Shaping an antibody against a DUF3144 domain-containing protein

The target is a DUF3144 domain-containing protein, possibly one domain of it: MSDAEQHKYCTNKFIELANQLKGENIDTTLISGALMTASGIYSTYVAAGNDGALEPSGVEKVVTLYRRTLEHHQKVKRSQLEGASAGEGDGGQWSGTES

The starting binder is an antibody Fv with heavy and light chains: VH: QVQLVESGGGVVKPGGSLRVSCVVSGFNIFRYEMHWVRQAPGKGLEWVSSIEVFTGIPNYAESVKGRFTISRDNAKNSLYLQMNSLRAEDTAVYYCARDGPLFSKGDSFEPWGQGTLVTVSS VL: QAVVTQPPSVSGAPGQRVIISCTGSGSSSFERNDVHWYQQLPGTAPKLLIYGNNKRASGVPDRFSGSKSGTSASLAITGLQAEDEADYYCQSDDYIRGLVFGGGTKLTVL

A model of the two together, with the target as the first chain:
Amino acid sequence: MSDAEQHKYCTNKFIELANQLKGENIDTTLISGALMTASGIYSTYVAAGNDGALEPSGVEKVVTLYRRTLEHHQKVKRSQLEGASAGEGDGGQWSGTES
Amino acid sequence: QVQLVESGGGVVKPGGSLRVSCVVSGFNIFRYEMHWVRQAPGKGLEWVSSIEVFTGIPNYAESVKGRFTISRDNAKNSLYLQMNSLRAEDTAVYYCARDGPLFSKGDSFEPWGQGTLVTVSS
Amino acid sequence: QAVVTQPPSVSGAPGQRVIISCTGSGSSSFERNDVHWYQQLPGTAPKLLIYGNNKRASGVPDRFSGSKSGTSASLAITGLQAEDEADYYCQSDDYIRGLVFGGGTKLTVL
């Protein structure tokens, strides 16, 4: 399985887990915040191991990627809304996949 | 051995199109932010475009936005720049360059390719 | 629109020390971001010299050094040699504009 396929697989597994937690009646705001917190913890581990920290420039690189990812998703959502008929499809669960 | 090899440069008339390519080896292009940087004859370096690590989100310098398209083919480990509506000021050597890994403490652009010359001339 | 400024040229005699400056204008993002330095010998692709403000790339002699303070970064070359004659570029990240290069500095060895 290629790196791109593994990345997509992991992304889908995280979304599946978020939906599972929602099904356990955990508030989606808490779930969203937890995903951000977990990402920060894991990114620090990957870059600096258990004993290190990111340099300020490393923090900026990670924040920049997240900002651009979030902004891109808003463009995708706006495109769907301009399509008029693409409304909400699954009763409040996030069902978006990468386009 | 990390290598980047550009190709596809040539002579094209104003208003024409050209695609330049960069084939990489020694690393997986999906794991790095990749860039195109150009240099007009006798001039300095100018950033042109980048494609984000993982997500593949493109970014463009204002001077090329709407005319150039960056893309990658992860299976071929290749980066592309499609250049449309070419102008005389687009004449330059086009370099591809790898940015440091996202979770690295300090790598920057290394290596660069050797460049490919694009000449826009009537 | 000049976000990062370098002097167009500097010169020095063999054995001397020269400093090439790199100044970010009107932007707090320069202060937060690392500055990198590249050497470009005539007819070749740029080569990384200094990354992360002050770290030498592999194979770069210790007579090359970098520093950064506030809105200014510097490349210092001591023990100047004839082969150091090249163009030198600083580079900083800018989230809105992508990468930002200085205009380049031509170093002449007298």
């Amino acid at each position: 399985m290629s790196d791109a396929e593994q990345h997509k697989y992991c992304t889908n597994k995280f979304i599946e887990l978020a939906n599972q937690l929602k099904g356990e009646n955990i508030d989606t705001t808490l779930i969203s915040g937890a995903l951000m917190t977990a990402s920060g913890i894991y990114s620090t581990y990957v870059a600096a191991g258990n004993d290190g920290a990111l340099e300020p420039s490393g923090v900026e690189k990670v924040v920049t990627l997240y900002r651009r990812t979030l902004e891109h998703h808003q463009k995708v959502k706006r495109s769907q809304l301009e399509g008029a008929s693409a409304g909400e499809g699954d009763g409040g669960q996030w069902s978006g996949t990468e386009s | 051995q990390v290598q980047l090899v550009e190709s596809g440069g040539g002579v094209v008339k104003p208003g024409g199109s050209l695609r330049v390519s960069c084939v990489v080896s020694g690393f997986n292009i999906f794991r790095y932010e990749m860039h195109w940087v150009r240099q007009a004859p006798g001039k300095g370096l100018e950033w042109v475009s980048s494609i984000e690590v993982f997500t593949g989100i493109p970014n463009y310098a204002e001077s090329v936005k709407g005319r150039f398209t960056i893309s990658r083919d992860n299976a071929k480990n290749s980066l592309y720049l499609q250049m449309n509506s070419l102008r005389a000021e687009d004449t330059a050597v086009y370099y591809c360059a790898r940015d440091g890994p996202l979770f690295s403490k300090g790598d920057s652009f290394e290596p660069w390719g050797q460049g490919t010359l694009v000449t826009v001339s009537s | 629109q000049a976000v990062v400024t370098q002097p167009p040229s500097v010169s020095g005699a063999p054995g001397q020390r020269v400093i090439i400056s790199c100044t970010g204008s009107g932007s707090s993002s320069f202060e937060r971001n690392d500055v990198h330095w590249y050497q470009q010998l005539p007819g070749t692709a740029p080569k990384l010299l200094i990354y992360g403000n002050n770290k030498r790339a592999s194979g770069v002699p210790d007579r090359f050094s970098g520093s950064k303070s506030g809105t200014s970064a510097s490349l210092a070359i001591t023990g100047l040699q004839a082969e150091d004659e090249a163009d030198y570029y600083c580079q900083s990240d800018d989230y809105i504009r992508g990468l930002v290069f200085g205009g380049g500095t031509k170093l002449t060895v007298l």

The target site is mostly helical, combining nonpolar V46, A47, V62 and L65 with D3, H7, E60, K61 and R68. Numbering runs sequentially along each chain. All structures and binding effects here are computed estimates, untested by experiment. Each variant is built from, and compared with, the incumbent, the best design so far.

Problem: Heavy L102 in CDR-H3 rests against target K61, V62 and L65. What follows from L to W at position 102?

Solution: The modelled interaction gets stronger, and this variant becomes the incumbent. W102 keeps those contacts, reaches target S43 and G58, and hydrogen-bonds to the S43 backbone, while heavy F103 leaves S43 and V62. The broad ring and its NH donor probably suit this patch.

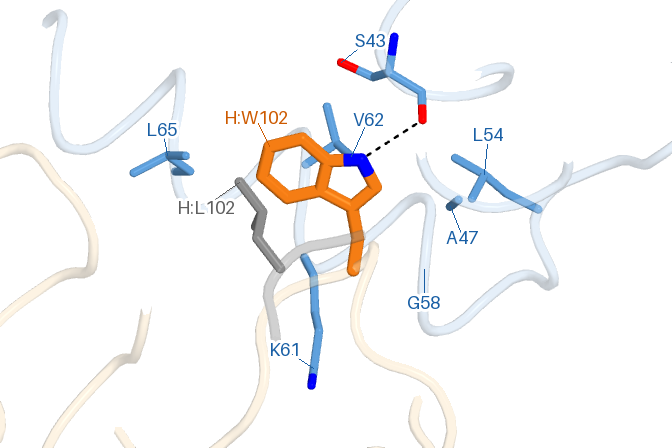
Heavy L102W near target S43, K61, V62 and L65, with the old side chain gray, the new orange and target residues blue. The close-ups each come from a single predicted structure, whose polar contacts are dashed; the description keeps to bonds found in a majority of the models.

Problem: Heavy G56 in CDR-H2 has no steady target contact. What does G to Q at position 56 do?

Solution: The modelled interface deteriorates sharply. Q56 also lacks steady contact, while heavy E52 and T55 gain packing on target R68 and T69. Contacts do not explain the loss; perhaps the loop needs glycine's backbone freedom.

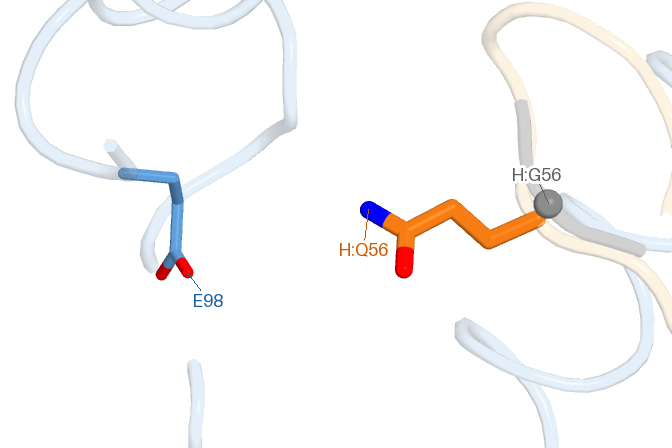
Heavy G56Q with target E98.

Problem: Heavy F54 lies against target H7, and heavy P101 grazes K61. Light N33 grazes S57 and E60, and light D34 hydrogen-bonds to S57 near the like-charged E55. What if heavy F to R at position 54 and P to Q at 101 join light N to D at 33 and D to N at 34?

Solution: The modelled interaction gets much weaker, with no reliable placement of the antibody. Losing the ring beside H7 may contribute, but no mutation is isolated.

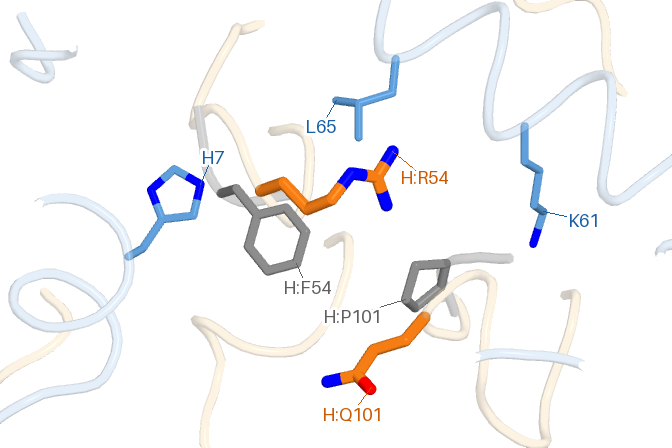
Heavy F54R and P101Q, overlaid on the earlier pose, with target H7, K61 and L65.

Problem: Heavy F54 meets target H7, and heavy F103 covers V46 and A47. How do F to Y at position 54 and F to V at 103 fare?

Solution: The modelled interface deteriorates greatly, leaving the pose uncertain. Either the added hydroxyl or valine's shorter reach could be responsible.

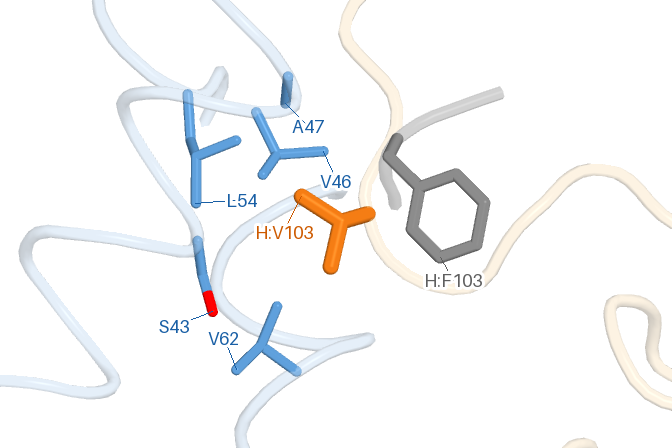
Heavy F103V with target V46, A47 and V62.

Problem: Heavy T55 brushes target L65, T69 and E98, the heavy G100 backbone hydrogen-bonds to K61, and heavy W102 spans the S43 patch. Light I96 brushes R67. What comes of heavy T to Y at position 55, G to D at 100 and W to Y at 102, plus light I to Y at 96?

Solution: The modelled interaction is far weaker, and no dependable pose emerges. Crowding or loss of the tryptophan hydrogen bond is plausible, though the causes cannot be separated.

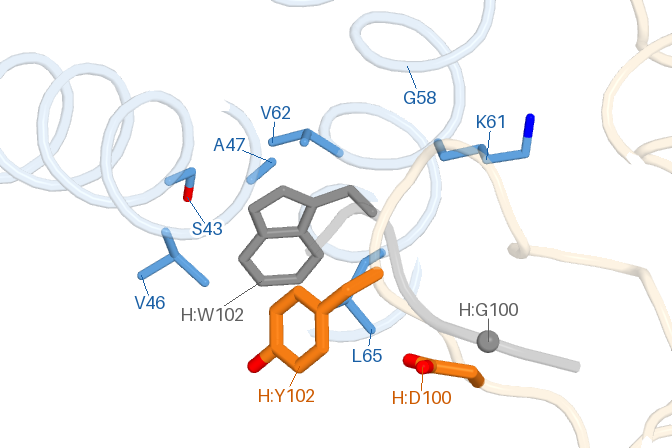
Heavy W102Y and G100D with target S43, K61, V62 and L65.

Problem: Heavy F54 in CDR-H2 contacts target H7. What about F to L at position 54 alone?

Solution: The modelled interface deteriorates markedly, and the pose becomes unreliable. Leucine is still nonpolar, so phenylalanine's flat ring probably matters beside the histidine.

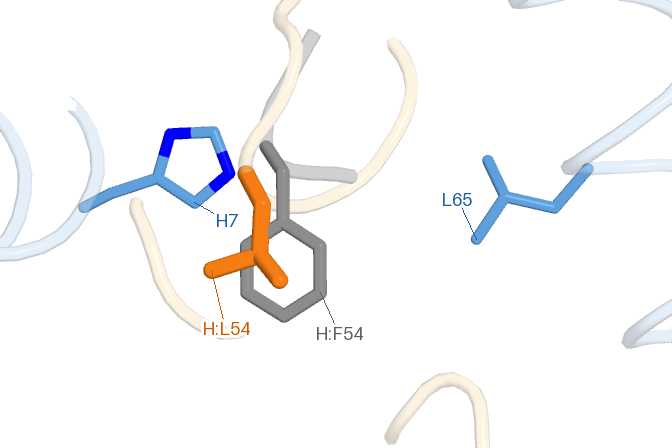
Heavy F54L with target H7 and L65.

Problem: Heavy G100 bonds to target K61, and heavy F103 covers V46 and A47. Light D34 bonds to S57, and light Y95 makes a backbone hydrogen bond with R67. What results from heavy G to R at position 100 and F to L at 103, with light D to G at 34 and Y to L at 95?

Solution: The modelled interaction gets much weaker, without a trustworthy pose. Arginine near K61 may be repelled, but the lost rings and aspartate are also suspects.

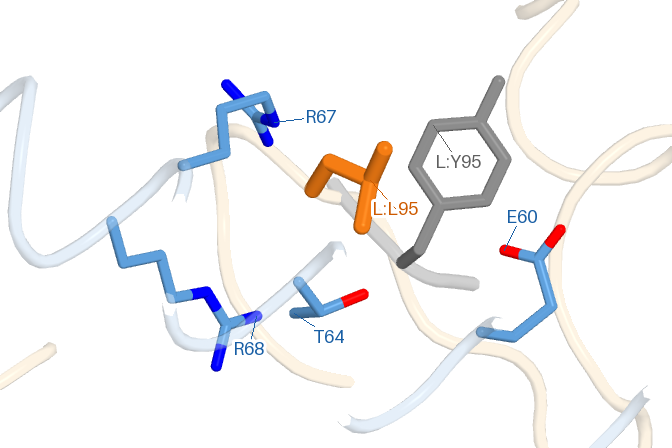
Light Y95L with target E60, T64, R67 and R68.

Problem: Heavy N28 hydrogen-bonds to target D3, heavy F30 lies over D3, A4 and H7, and heavy I57 touches T69 and H72. Light Y95 bonds to R67. How do heavy N to L at position 28, F to H at 30 and I to E at 57 fare alongside light Y to F at 95?

Solution: The modelled interface deteriorates severely, and placement is uncertain. Removing a hydrogen-bond donor while making nonpolar contacts polar may explain this jointly.

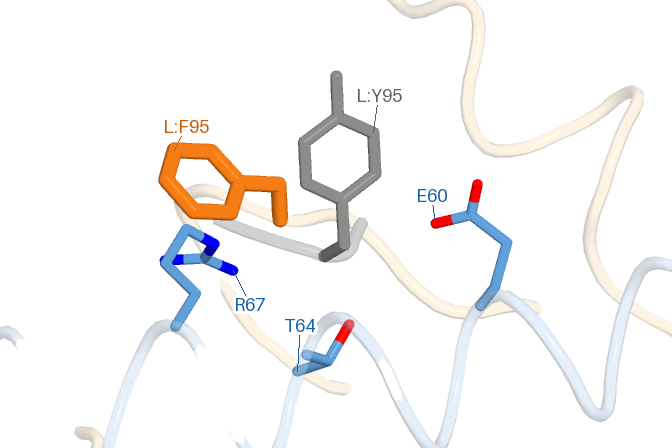
Light Y95F, overlaid on the earlier pose, with target E60, T64 and R67.

Problem: Heavy F103 in CDR-H3 sits on target V46 and A47. What does F to R at position 103 do?

Solution: The modelled interaction becomes far weaker, with no dependable pose. These nonpolar residues probably offer a charged side chain little compensation for shedding water.

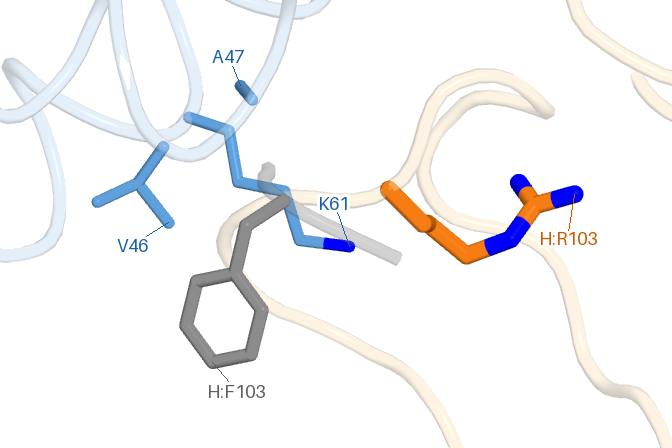
Heavy F103R with target V46, A47 and K61.

Problem: Light G98 in CDR-L3 only skims target R68. What follows from G to S at position 98?

Solution: The modelled interface deteriorates sharply, and the pose is unresolved. So faint a contact explains little; even a small side chain may disturb the loop.

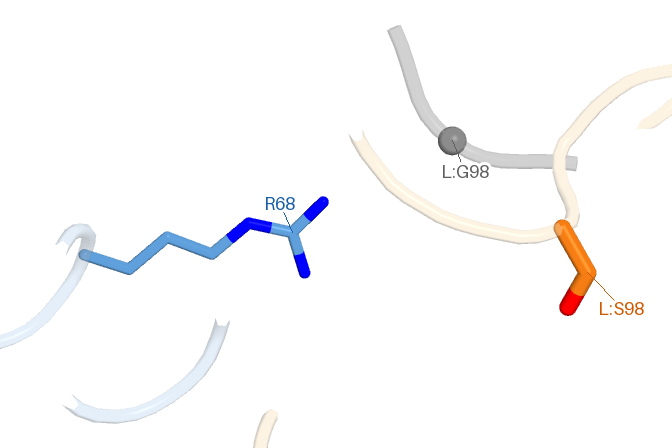
Light G98S, overlaid on the earlier pose, with target R68.

Problem: Heavy E52 touches target L65 and forms a salt bridge with R68, while heavy F103 covers V46 and A47. What about E to D at position 52 with F to W at 103?

Solution: The modelled interface improves, and both mutations enter the incumbent. Each residue keeps its contacts, and heavy N59 gains a hydrogen bond to R68. A shorter acid or a broader ring may fit better, but neither is tested alone.

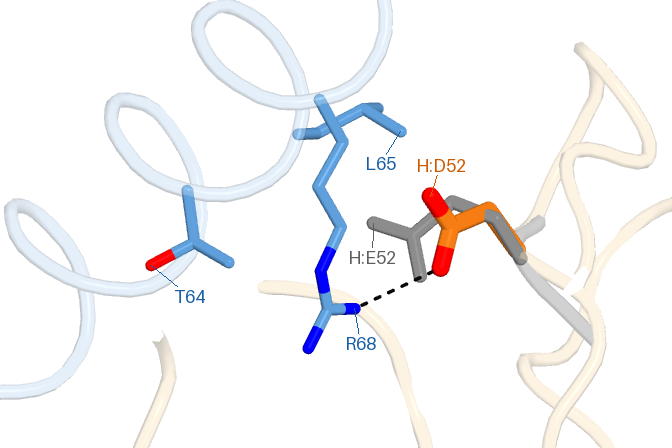
Heavy E52D with target T64, L65 and R68.

Problem: Heavy N28 bonds to target D3, heavy V53 touches L65, heavy T55 skims L65, T69 and T97, and heavy F109 has no steady contact. What comes of N to S at position 28, V to P at 53, T to S at 55 and F to D at 109?

Solution: The modelled interaction gets stronger, and all four carry forward. S28 keeps the D3 bond, P53 stays on L65, S55 skims T69, and D109 has no steady contact. Light Y95 gains packing on K61. Proline may steady CDR-H2, though this variant cannot assign credit.

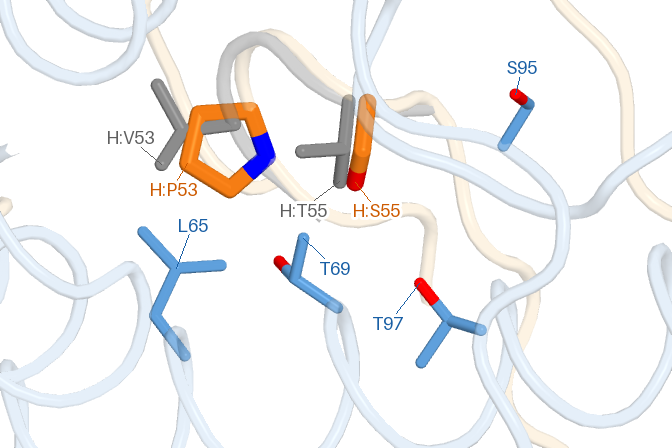
Heavy T55S and V53P with target L65 and T69.

Problem: Heavy F30 covers target D3, A4 and H7, heavy I57 meets R68 and H72, and heavy P101 grazes K61. Light Y95 lies along E60, K61 and T64, with a backbone bond to R68. How do heavy F to L at position 30, I to D at 57 and P to V at 101 fare with light Y to D at 95?

Solution: The modelled interface deteriorates greatly. L30 retains only D3, D57 bonds to H72 but leaves R68, and V101 still grazes K61. Light D95 loses tyrosine's contacts and sits near the acidic E60. Lost packing and repulsion probably outweigh the contacts gained.

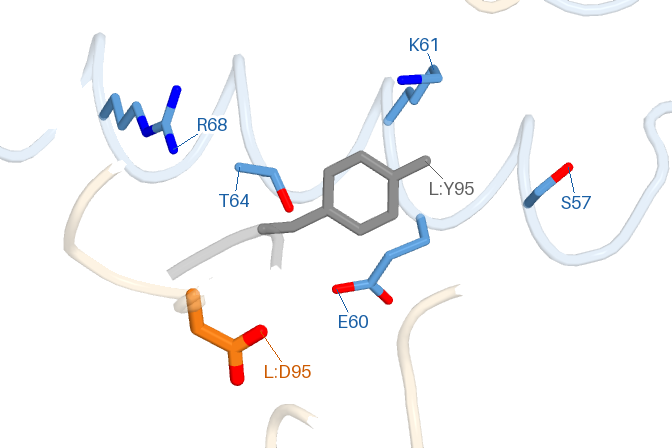
Light Y95D with target E60, K61, T64 and R68.

Problem: Heavy D52 touches target L65 and pairs with R68. What does D to R at position 52 do?

Solution: The modelled interaction gets far weaker. R52 lies against R68, replacing a salt bridge with likely repulsion, and heavy N59 loses its packing there.

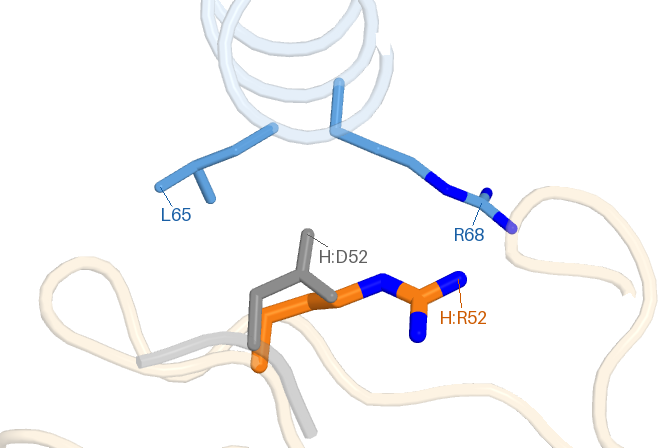
Heavy D52R with target L65 and R68.

Problem: Heavy E33 in CDR-H1 also forms a salt bridge with target R68. What follows from E to K at position 33?

Solution: The modelled interface improves, making this the incumbent. K33 has no steady target contact, and light Y95 stops packing on E60. However, heavy D52 now packs on R68, and the heavy P58 backbone hydrogen-bonds to it. Possibly R68 settles better against CDR-H2 without a competing acid.

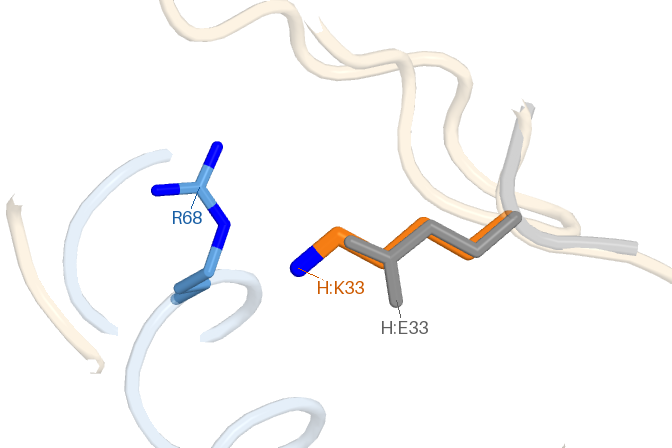
Heavy E33K with target R68.

Problem: Heavy P53 rests on target L65. What about P to V at position 53, restoring the starting residue?

Solution: The modelled interaction gets weaker, so proline stays. Valine also touches L65, suggesting that proline's advantage lies in loop shape.

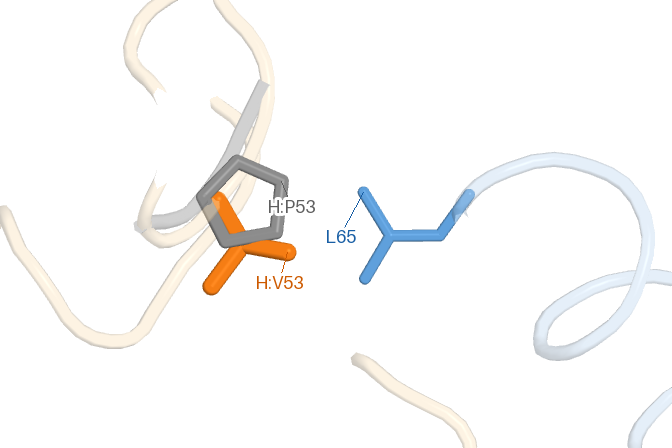
Heavy P53V with target L65.

The best design carries heavy S28, K33, D52, P53, S55, W102, W103 and D109. Its confidently modelled interface is greatly improved over the start: VH: QVQLVESGGGVVKPGGSLRVSCVVSGFSIFRYKMHWVRQAPGKGLEWVSSIDPFSGIPNYAESVKGRFTISRDNAKNSLYLQMNSLRAEDTAVYYCARDGPWWSKGDSDEPWGQGTLVTVSS VL: QAVVTQPPSVSGAPGQRVIISCTGSGSSSFERNDVHWYQQLPGTAPKLLIYGNNKRASGVPDRFSGSKSGTSASLAITGLQAEDEADYYCQSDDYIRGLVFGGGTKLTVL

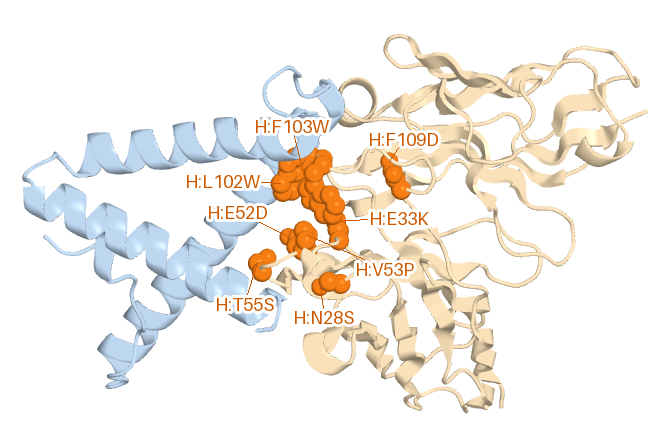
The final complex, with the target pale blue, the binder pale orange and side chains that differ from the start as orange spheres.

The predictions favor large aromatics in CDR-H3: heavy W102 across target S43, K61, V62 and L65, and W103 on V46 and A47. Beside target H7 they favor heavy F54, with F30 also covering that helix. Target R68 is best served by an acid at heavy 52, supported by I57, P58 and N59, with proline at 53 and lysine preferred over glutamate at 33. Around the edges, heavy S28 and R31 meet target D3, light R32 pairs with E60, light D34 bonds to S57, and light Y95 lies along T64, R67 and R68.

They disfavor arginine at heavy 52 or 103, leucine at heavy 54, and the replacements tried for heavy G56 and light G98, even though those glycines make little or no contact with the target.